Side-chain changes in a minibinder against a flavodoxin domain-containing protein

Target: MSEIAIYFSGTGHNEKIAYEIASLKGIDIAKIEDSLKRNFFRDSFYALTKKNVPFKLSTELSTEHDKIYLLTPVWAGHLPAPVVSFLRKYSENLKNKIITLISVSGFGEKNAKIVDQIYKITGNKPQNFLFLKDSELESGEYKKKLETFLQIKEH

Starting binder: SMVEEFAGGPLTESYEESLYEQLEMIEDMLVELDEMEAELDASGADDEAAQAKRRSIEAQKAEARENRGIWREILRRWLARAAQ

Backbone model:
Amino acid sequence: MSEIAIYFSGTGHNEKIAYEIASLKGIDIAKIEDSLKRNFFRDSFYALTKKNVPFKLSTELSTEHDKIYLLTPVWAGHLPAPVVSFLRKYSENLKNKIITLISVSGFGEKNAKIVDQIYKITGNKPQNFLFLKDSELESGEYKKKLETFLQIKEH
Amino acid sequence: SMVEEFAGGPLTESYEESLYEQLEMIEDMLVELDEMEAELDASGADDEAAQAKRRSIEAQKAEARENRGIWREILRRWLARAAQ
Repeated sequence: MSEIAIYFSGTGHNEKIAYEIASLKGIDIAKIEDSLKRNFFRDSFYALTKKNVPFKLSTELSTEHDKIYLLTPVWAGHLPAPVVSFLRKYSENLKNKIITLISVSGFGEKNAKIVDQIYKITGNKPQNFLFLKDSELESGEYKKKLETFLQIKEH
Repeated sequence: SMVEEFAGGPLTESYEESLYEQLEMIEDMLVELDEMEAELDASGADDEAAQAKRRSIEAQKAEARENRGIWREILRRWLARAAQ
């Protein structure tokens, strides 16, 4: 397999999209897990001060994965601390991969600055990115946007 | 405690900026949660799923408010050190 969906999810919305993509494309899926139920606010502050936090990746990222679907919320204009720690740890692996970014958050497109954050950490700018609102997932409006973005067409 | 750990942080402009950014993040989370609650109210839904979502929003708001108090105290103590 040359593609993998990698996600972090706080409220389940990014998890839902990650599983939909993995199912539709028949690809591997990996969860960025907070290794403990640690205080989210402590971990977020460590990200702001550029310190790493512990995390686990539920499926190993191999050199054979050439394309990454990265799914993450955006919290206050920033990537969650576990996502930042993941990107730092795997930065050499990610430098030459095709990264597709999908983010479900309360503000949607206003959070596009995380594209630059990913670039600064990995040296690799996401080739494609889609920003969705939590409300769009709840209403079902996201489906056409996601289908168009993934270029999935009925035969 | 988080207060002791972070109020004792380095006396630098960069650290101070991070403290203010943390508080701004918490305020933004509260705004997002308020918007989610307003959208739920506007939907008119009152089934079991909607009631569970409302309880989850309120629990998240309560946690965010508690942390706002904690991080305000962290900032207050840090600023007091910086003024010495």

The target was a flavodoxin domain-containing protein from Bacteria candidate phyla. Its site comprised a helical stretch rich in aromatic residues (Phe40, Phe41, Arg42, Ser44, Phe45, Tyr46, Leu48 and Thr49) and loops bearing Ala76, His78, Gly106 and Phe107. The 84-residue binder met it mainly through its second helix, flanked by the first and third. All structures and effects on binding were computed rather than measured.

Each variant was made from the working design, the best so far, and compared with it. Changed residues always belong to the binder, and the residues they touched belong to the target.

The first variant was Ser18Asp+Met25Leu. In the binder's second helix, Ser18 rested on the target's Phe45, and Met25 on Phe41, Ser44 and Ala76. It seemed from the prediction that this variant bound about as strongly as the starting design, which was kept. Asp18 added Thr49, Leu25 switched to Leu48 and His78, and binder Lys53 lost a salt bridge to target Glu138. Gains and losses may have cancelled.

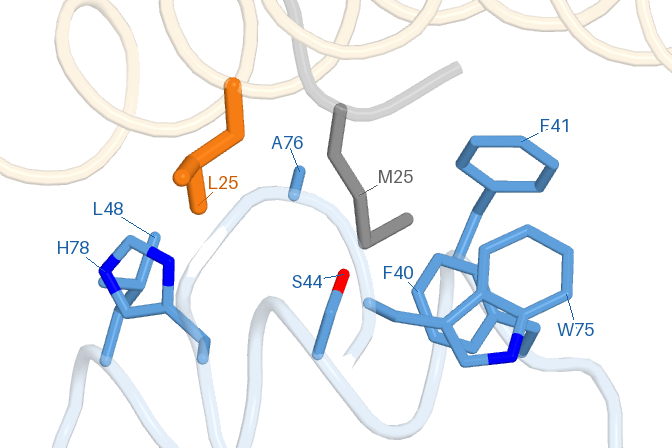
Met25Leu near target Phe41, Ser44, Leu48, Ala76 and His78, with the old side chain gray, the new one orange and the target's residues blue. These views use one predicted model apiece and draw its polar contacts as dashes; some don't hold up in repeat predictions, and the text doesn't count them.

Gln22Lys+Asp28Thr+Ala64Asp altered Gln22, which hydrogen-bonded to the Phe41 backbone and lay against Phe45 and Leu48. Asp28 only grazed Ala76, as Ala64 did Phe41. Modeling suggested that the binder lost much of its affinity, and it had no reliable placement. New charges beside hydrophobic rings may have been costly, though no single change could be blamed.

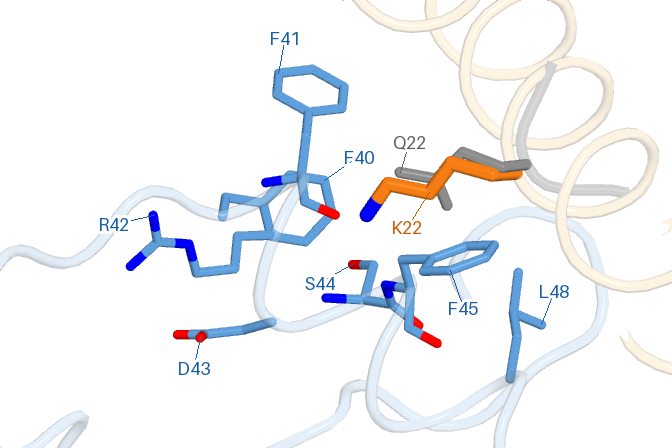
Gln22Lys, laid onto the earlier pose, near target Phe41, Ser44, Phe45 and Leu48.

Met2Pro+Gln22Met replaced the same glutamine along with first-helix Met2, which leaned on Arg42. According to the prediction, this variant bound better, and it became the working design. Pro2 made no lasting contact, while Met22 gave up the hydrogen bond and nestled among Phe41, Ser44, Phe45 and Leu48. A flexible nonpolar chain plausibly suited this greasy patch, although neither change was tested alone.

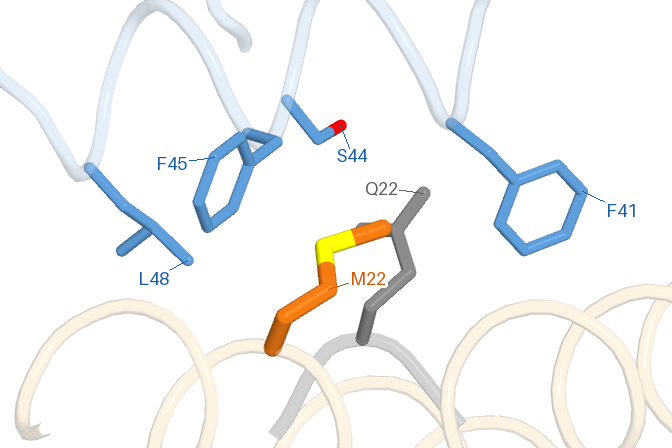
Gln22Met beside target Phe41, Ser44, Phe45 and Leu48.

Ser18Ala+Met25Phe+Met36Arg spanned the second helix, where Ser18 touched Phe45, Met25 now touched Ser44 and His78, and Met36 touched Phe107. The computed result was a probable improvement, and all three changes were carried forward. Ala18 met Phe45 and Leu48, Phe25 met Phe40, Ser44 and Ala76, and Arg36 had no steady partner. The ring at 25 may have filled its space better, and alanine generally favors a helix.

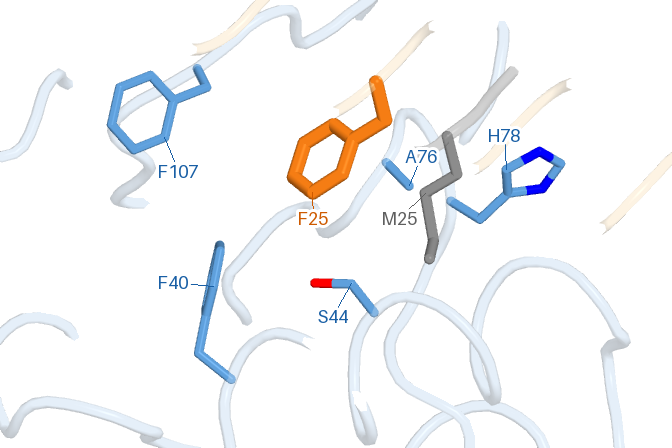
Met25Phe near target Phe40, Ser44, Ala76 and His78.

Phe25Tyr+Met29Gln added polarity to that ring and to Met29, which lay against Phe40, Phe41 and Phe107. With these swapped in, the binder was predicted to end up weaker. Tyr25 kept the ring's partners, but Gln29 lost Phe41, and binder Ala18 lost Leu48. Polar groups probably paid a price for shedding water among these phenylalanines.

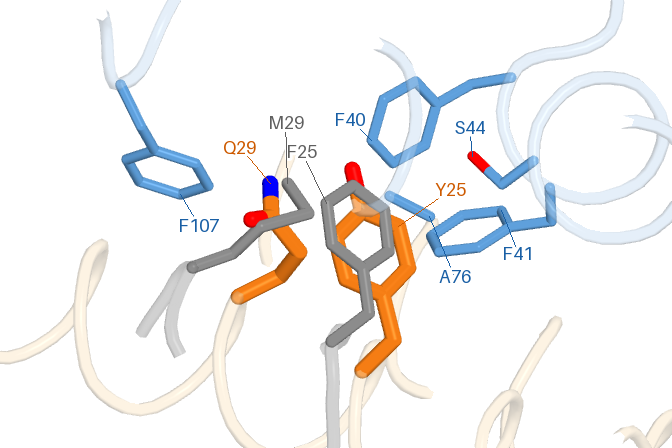
Phe25Tyr+Met29Gln near target Phe40, Phe41, Ser44, Ala76 and Phe107.

Ala18Trp put the largest side chain where a methyl group had touched Phe45 and Leu48. In the model, this variant seemed to bind far less strongly than the working design. No dependable complex emerged, suggesting that the indole ring did not fit.

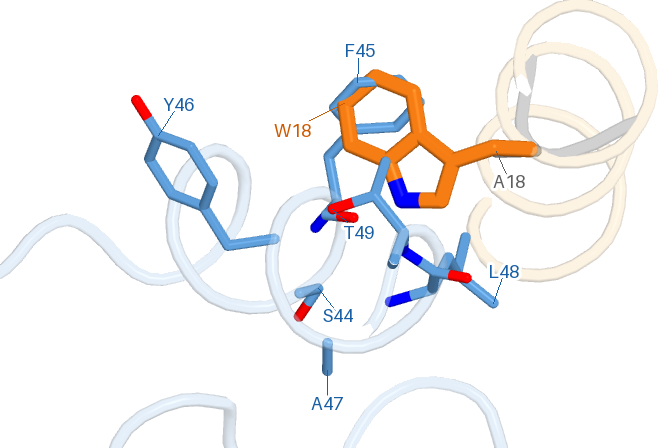
Ala18Trp, laid onto the earlier pose, near target Phe45, Leu48 and Thr49.

Ala18Tyr placed a single ring at that same contact with Phe45 and Leu48. Modeling suggested a large loss of affinity, again without a credible pose. The binder's helix probably sat too close to the target here to admit a ring.

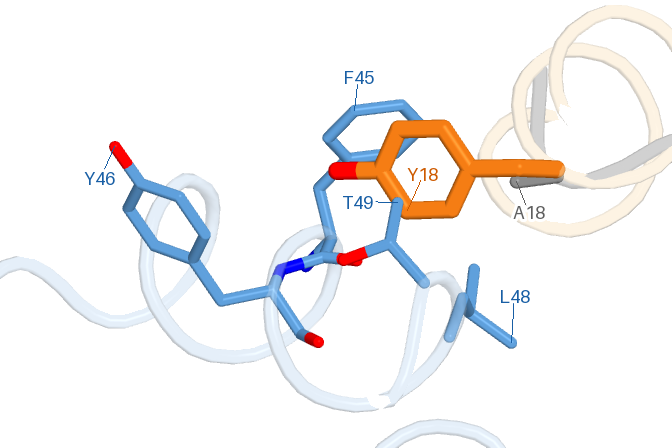
Ala18Tyr, laid onto the earlier pose, near target Phe45, Leu48 and Thr49.

Ala18Leu+Met22Phe+Ala64Leu enlarged Ala18, Met22 in its pocket of Phe41, Ser44, Phe45 and Leu48, and Ala64 at the edge of Phe41. The prediction had this variant binding far worse, with its position uncertain. Crowding was a likely cause, but the three changes could not be separated.

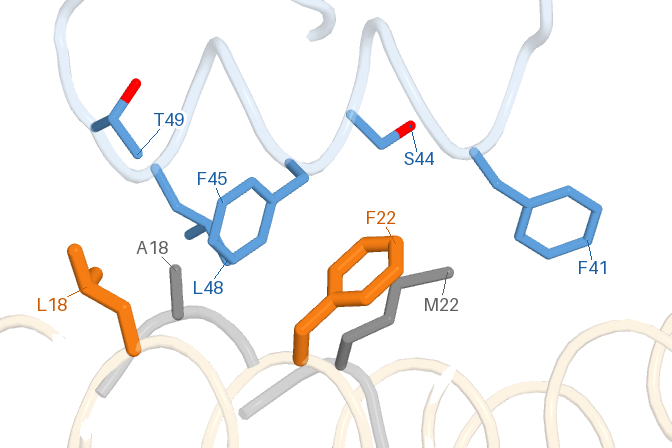
Met22Phe and Ala18Leu near target Phe41, Phe45, Leu48 and Thr49.

Ala18Phe+Glu63Gly changed the alanine facing Phe45 and Leu48 and a third-helix glutamate lying on Phe41. The computed verdict was a probable severe impairment, and the binder found no convincing pose. This matched the other rings at 18, though glycine could also have loosened the third helix.

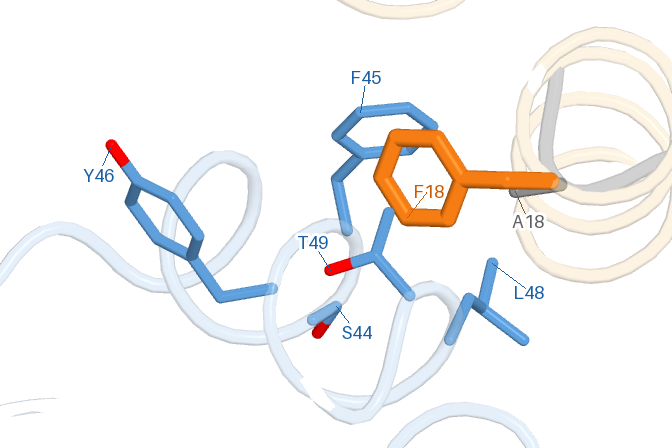
Ala18Phe, laid onto the earlier pose, near target Phe45, Leu48 and Thr49.

Phe25Met restored the original residue in place of the ring touching Phe40, Ser44 and Ala76. This swap left a weaker binder in the model. Met25 reached Ser44 and His78 but missed Phe40 and Ala76. As a lone change, it showed that phenylalanine contributed here, probably by spanning the gap between the target's helix and loop.

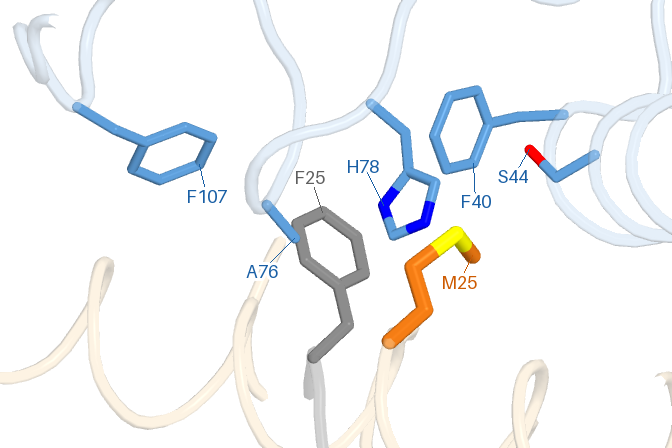
Phe25Met near target Phe40, Ser44, Ala76 and His78.

Leu19Ala+Leu33Phe+Asn67Phe involved Leu19 on Phe45, Asn67 on Phe41, and Leu33, which had no regular partner. Predicted binding appeared far weaker than for the working design. Ala19 hardly reached Phe45, Phe33 stayed unengaged, and Phe67 met Phe40 and Phe41. The binder shifted, gaining contacts with target Phe41 and His78 but losing its hold on Tyr46. Trimming one side chain while enlarging another may have tipped it out of place.

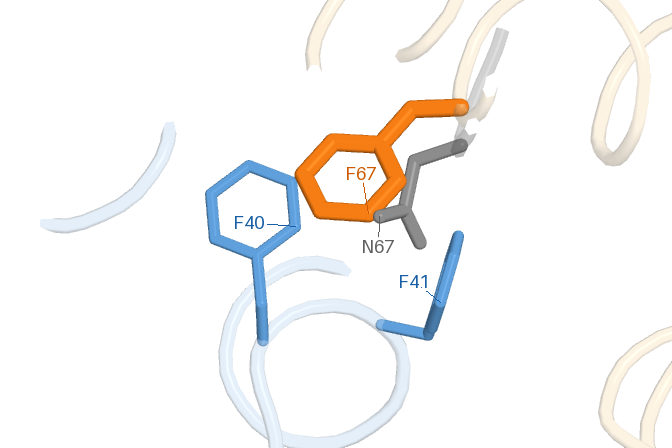
Asn67Phe beside target Phe40 and Phe41.

Phe6Asn+Met22Ile+Glu63Val drew on all three helices: Phe6 covered Arg42, Phe45 and Tyr46, Met22 filled its pocket, and Glu63 touched Phe41. Modeling suggested that affinity fell sharply, and no trustworthy pose remained. Losing the ring could have contributed, as could adding β-branched residues, which suit helices less well.

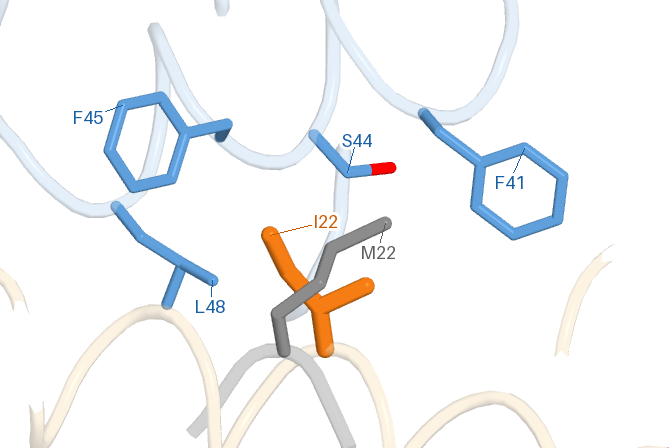
Met22Ile near target Phe41, Ser44, Phe45 and Leu48.

Glu63Asp shortened the acidic side chain on Phe41 by one methylene. According to the prediction, this variant bound far better, and it became the working design. Asp63 only brushed Phe41, while binder Arg36 now settled on Phe107. In this design Arg36 also hydrogen-bonded to the Gly106 backbone, and binder Phe25 and Leu33 touched Phe107. Drawing a charge back from Phe41 may have let the binder seat better, though the local contacts did not explain so large a gain.

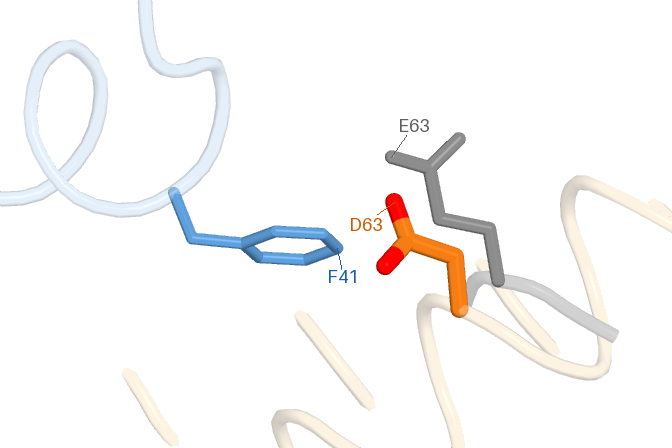
Glu63Asp beside target Phe41.

Arg36Leu replaced the arginine that engaged Gly106 and Phe107. The model pointed to a probable large impairment. Leu36 still touched Phe107 but could not make the hydrogen bond, and binder Phe25, Met29 and Leu33 all left that ring. The arginine had apparently held the target's loop against the binder.

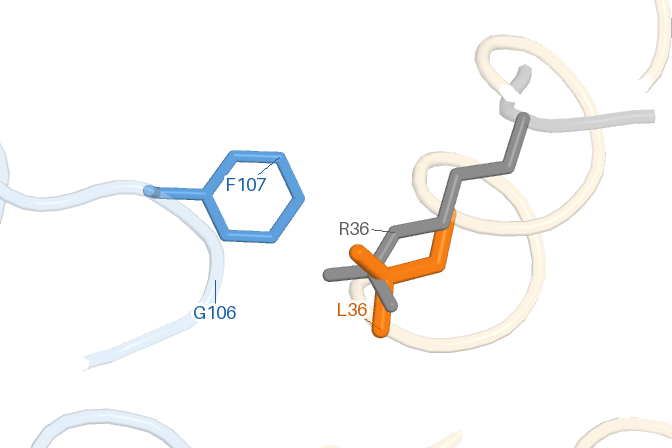
Arg36Leu beside target Gly106 and Phe107.

Glu5Tyr+Glu21Tyr exchanged Glu5, hydrogen-bonded to Tyr46, and Glu21, which lay on Leu48 and hydrogen-bonded to His78. With both swapped in, the binder was expected to be weaker. Tyr5 merely skimmed Tyr46 and Lys51, Tyr21 rested on Leu48 and Ala76, and binder Phe25 lost Phe107. The new packing seemingly did not repay the lost hydrogen bonds.

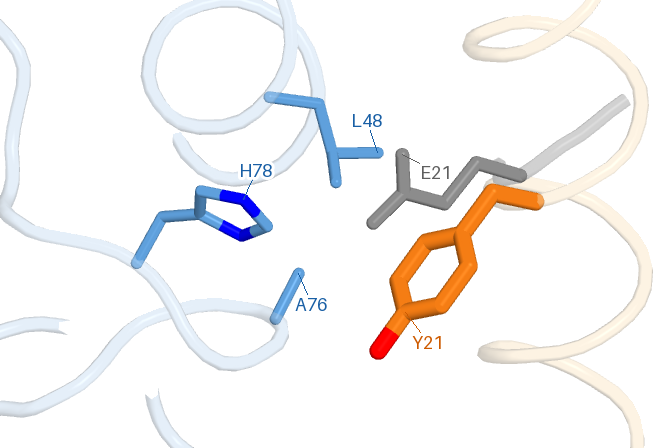
Glu21Tyr near target Leu48, Ala76 and His78.

Leu33Gln put an amide where leucine had lain against Phe107. The variant seemed, by prediction, to bind far less strongly. Gln33 made no stable contact, and binder Arg36 lost its bond to Gly106, suggesting that the leucine's packing and the arginine's bond supported each other.

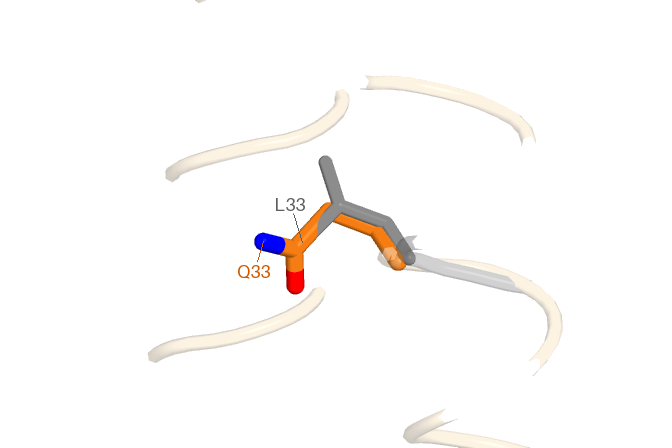
Leu33Gln, with the old binder laid onto the new pose and no target residue close enough to be drawn.

Glu32Phe+Gln60Leu changed Glu32, which rested on Phe107, and Gln60, which just reached it. Modeling suggested a steep drop in affinity. Phe32 kept the contact and Leu60 had none, while binder Phe25 and Leu33 lost Phe107. The new ring may have displaced Phe107 from its other partners.

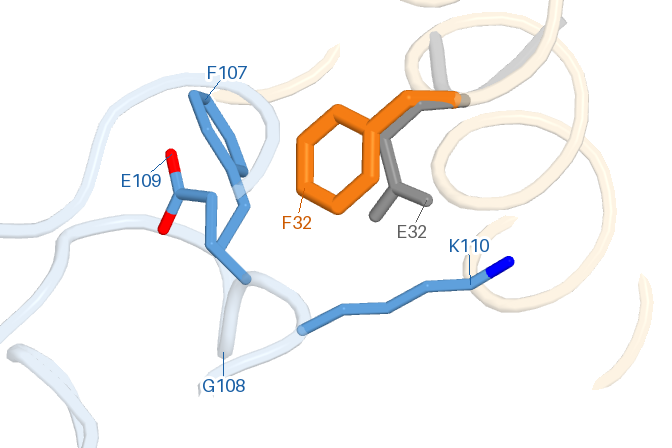
Glu32Phe, with the old binder laid onto the new pose, near target Phe107, Gly108, Glu109 and Lys110.

Arg36Met+Ser56Glu+Trp71Phe altered Arg36 at Gly106 and Phe107, Trp71 on Phe45, and Ser56, which lacked a steady contact. This variant was predicted to bind far worse. Phe71 still met Phe45, but neither Met36 nor Glu56 engaged the target. Binder Glu32 gained a bond to the Ala76 backbone, yet Phe25, Met29 and Leu33 again left Phe107. The resemblance to Arg36Leu suggested that losing the arginine mattered most.

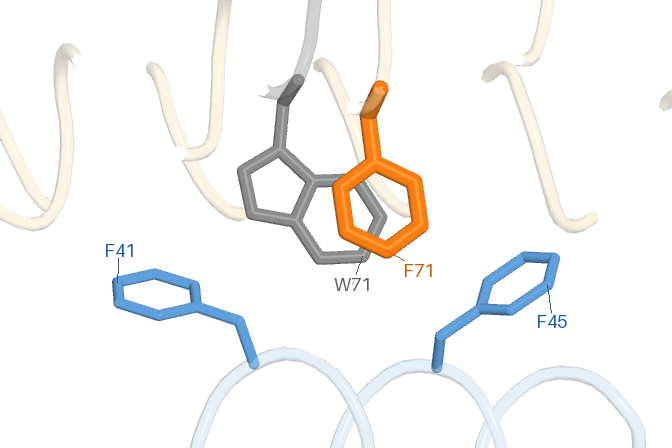
Trp71Phe near target Phe41 and Phe45.

The best design overall carried Met2Pro+Ser18Ala+Gln22Met+Met25Phe+Met36Arg+Glu63Asp. It had a confidently modeled interface and was predicted to bind far better than the starting binder.

Final binder: SPVEEFAGGPLTESYEEALYEMLEFIEDMLVELDEREAELDASGADDEAAQAKRRSIEAQKADARENRGIWREILRRWLARAAQ

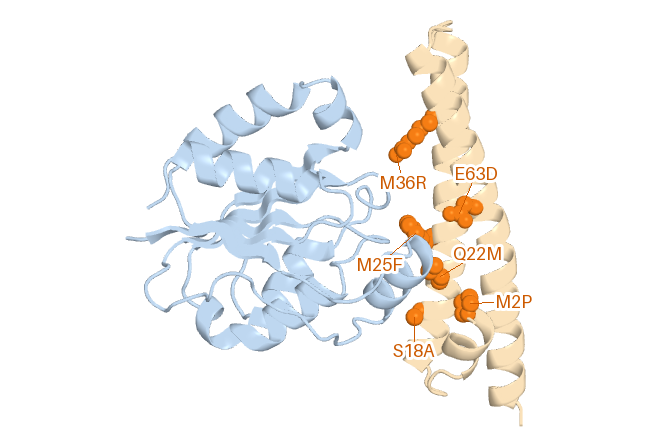
The final complex, with the target pale blue, the binder pale orange and the side chains that differ from the start as orange spheres.

For this target, the predictions favored a hydrophobic face over its exposed phenylalanines. Binder Phe6, Tyr15, Leu19 and Trp71 surrounded target Phe45, with a small residue at 18 and flexible methionine at 22. Phenylalanine at 25, together with Ile26 and Met29, covered target Phe40 and Phe41, beside which aspartate at 63 was preferred to glutamate. The target's Gly106 and Phe107 loop called for nonpolar leucine at 33 and hydrogen-bonding arginine at 36, while binder Glu5 and Glu21 supplied hydrogen bonds to target Tyr46 and His78.

The predictions argued most directly against rings at 18, glutamine at 33, and giving up Phe25 or Arg36. Less certainly, because the changes came in groups, they disfavored charge, rings or β-branching at 22, added polarity at 25 and 29, and aromatic replacements for the glutamates at 5, 21 and 32.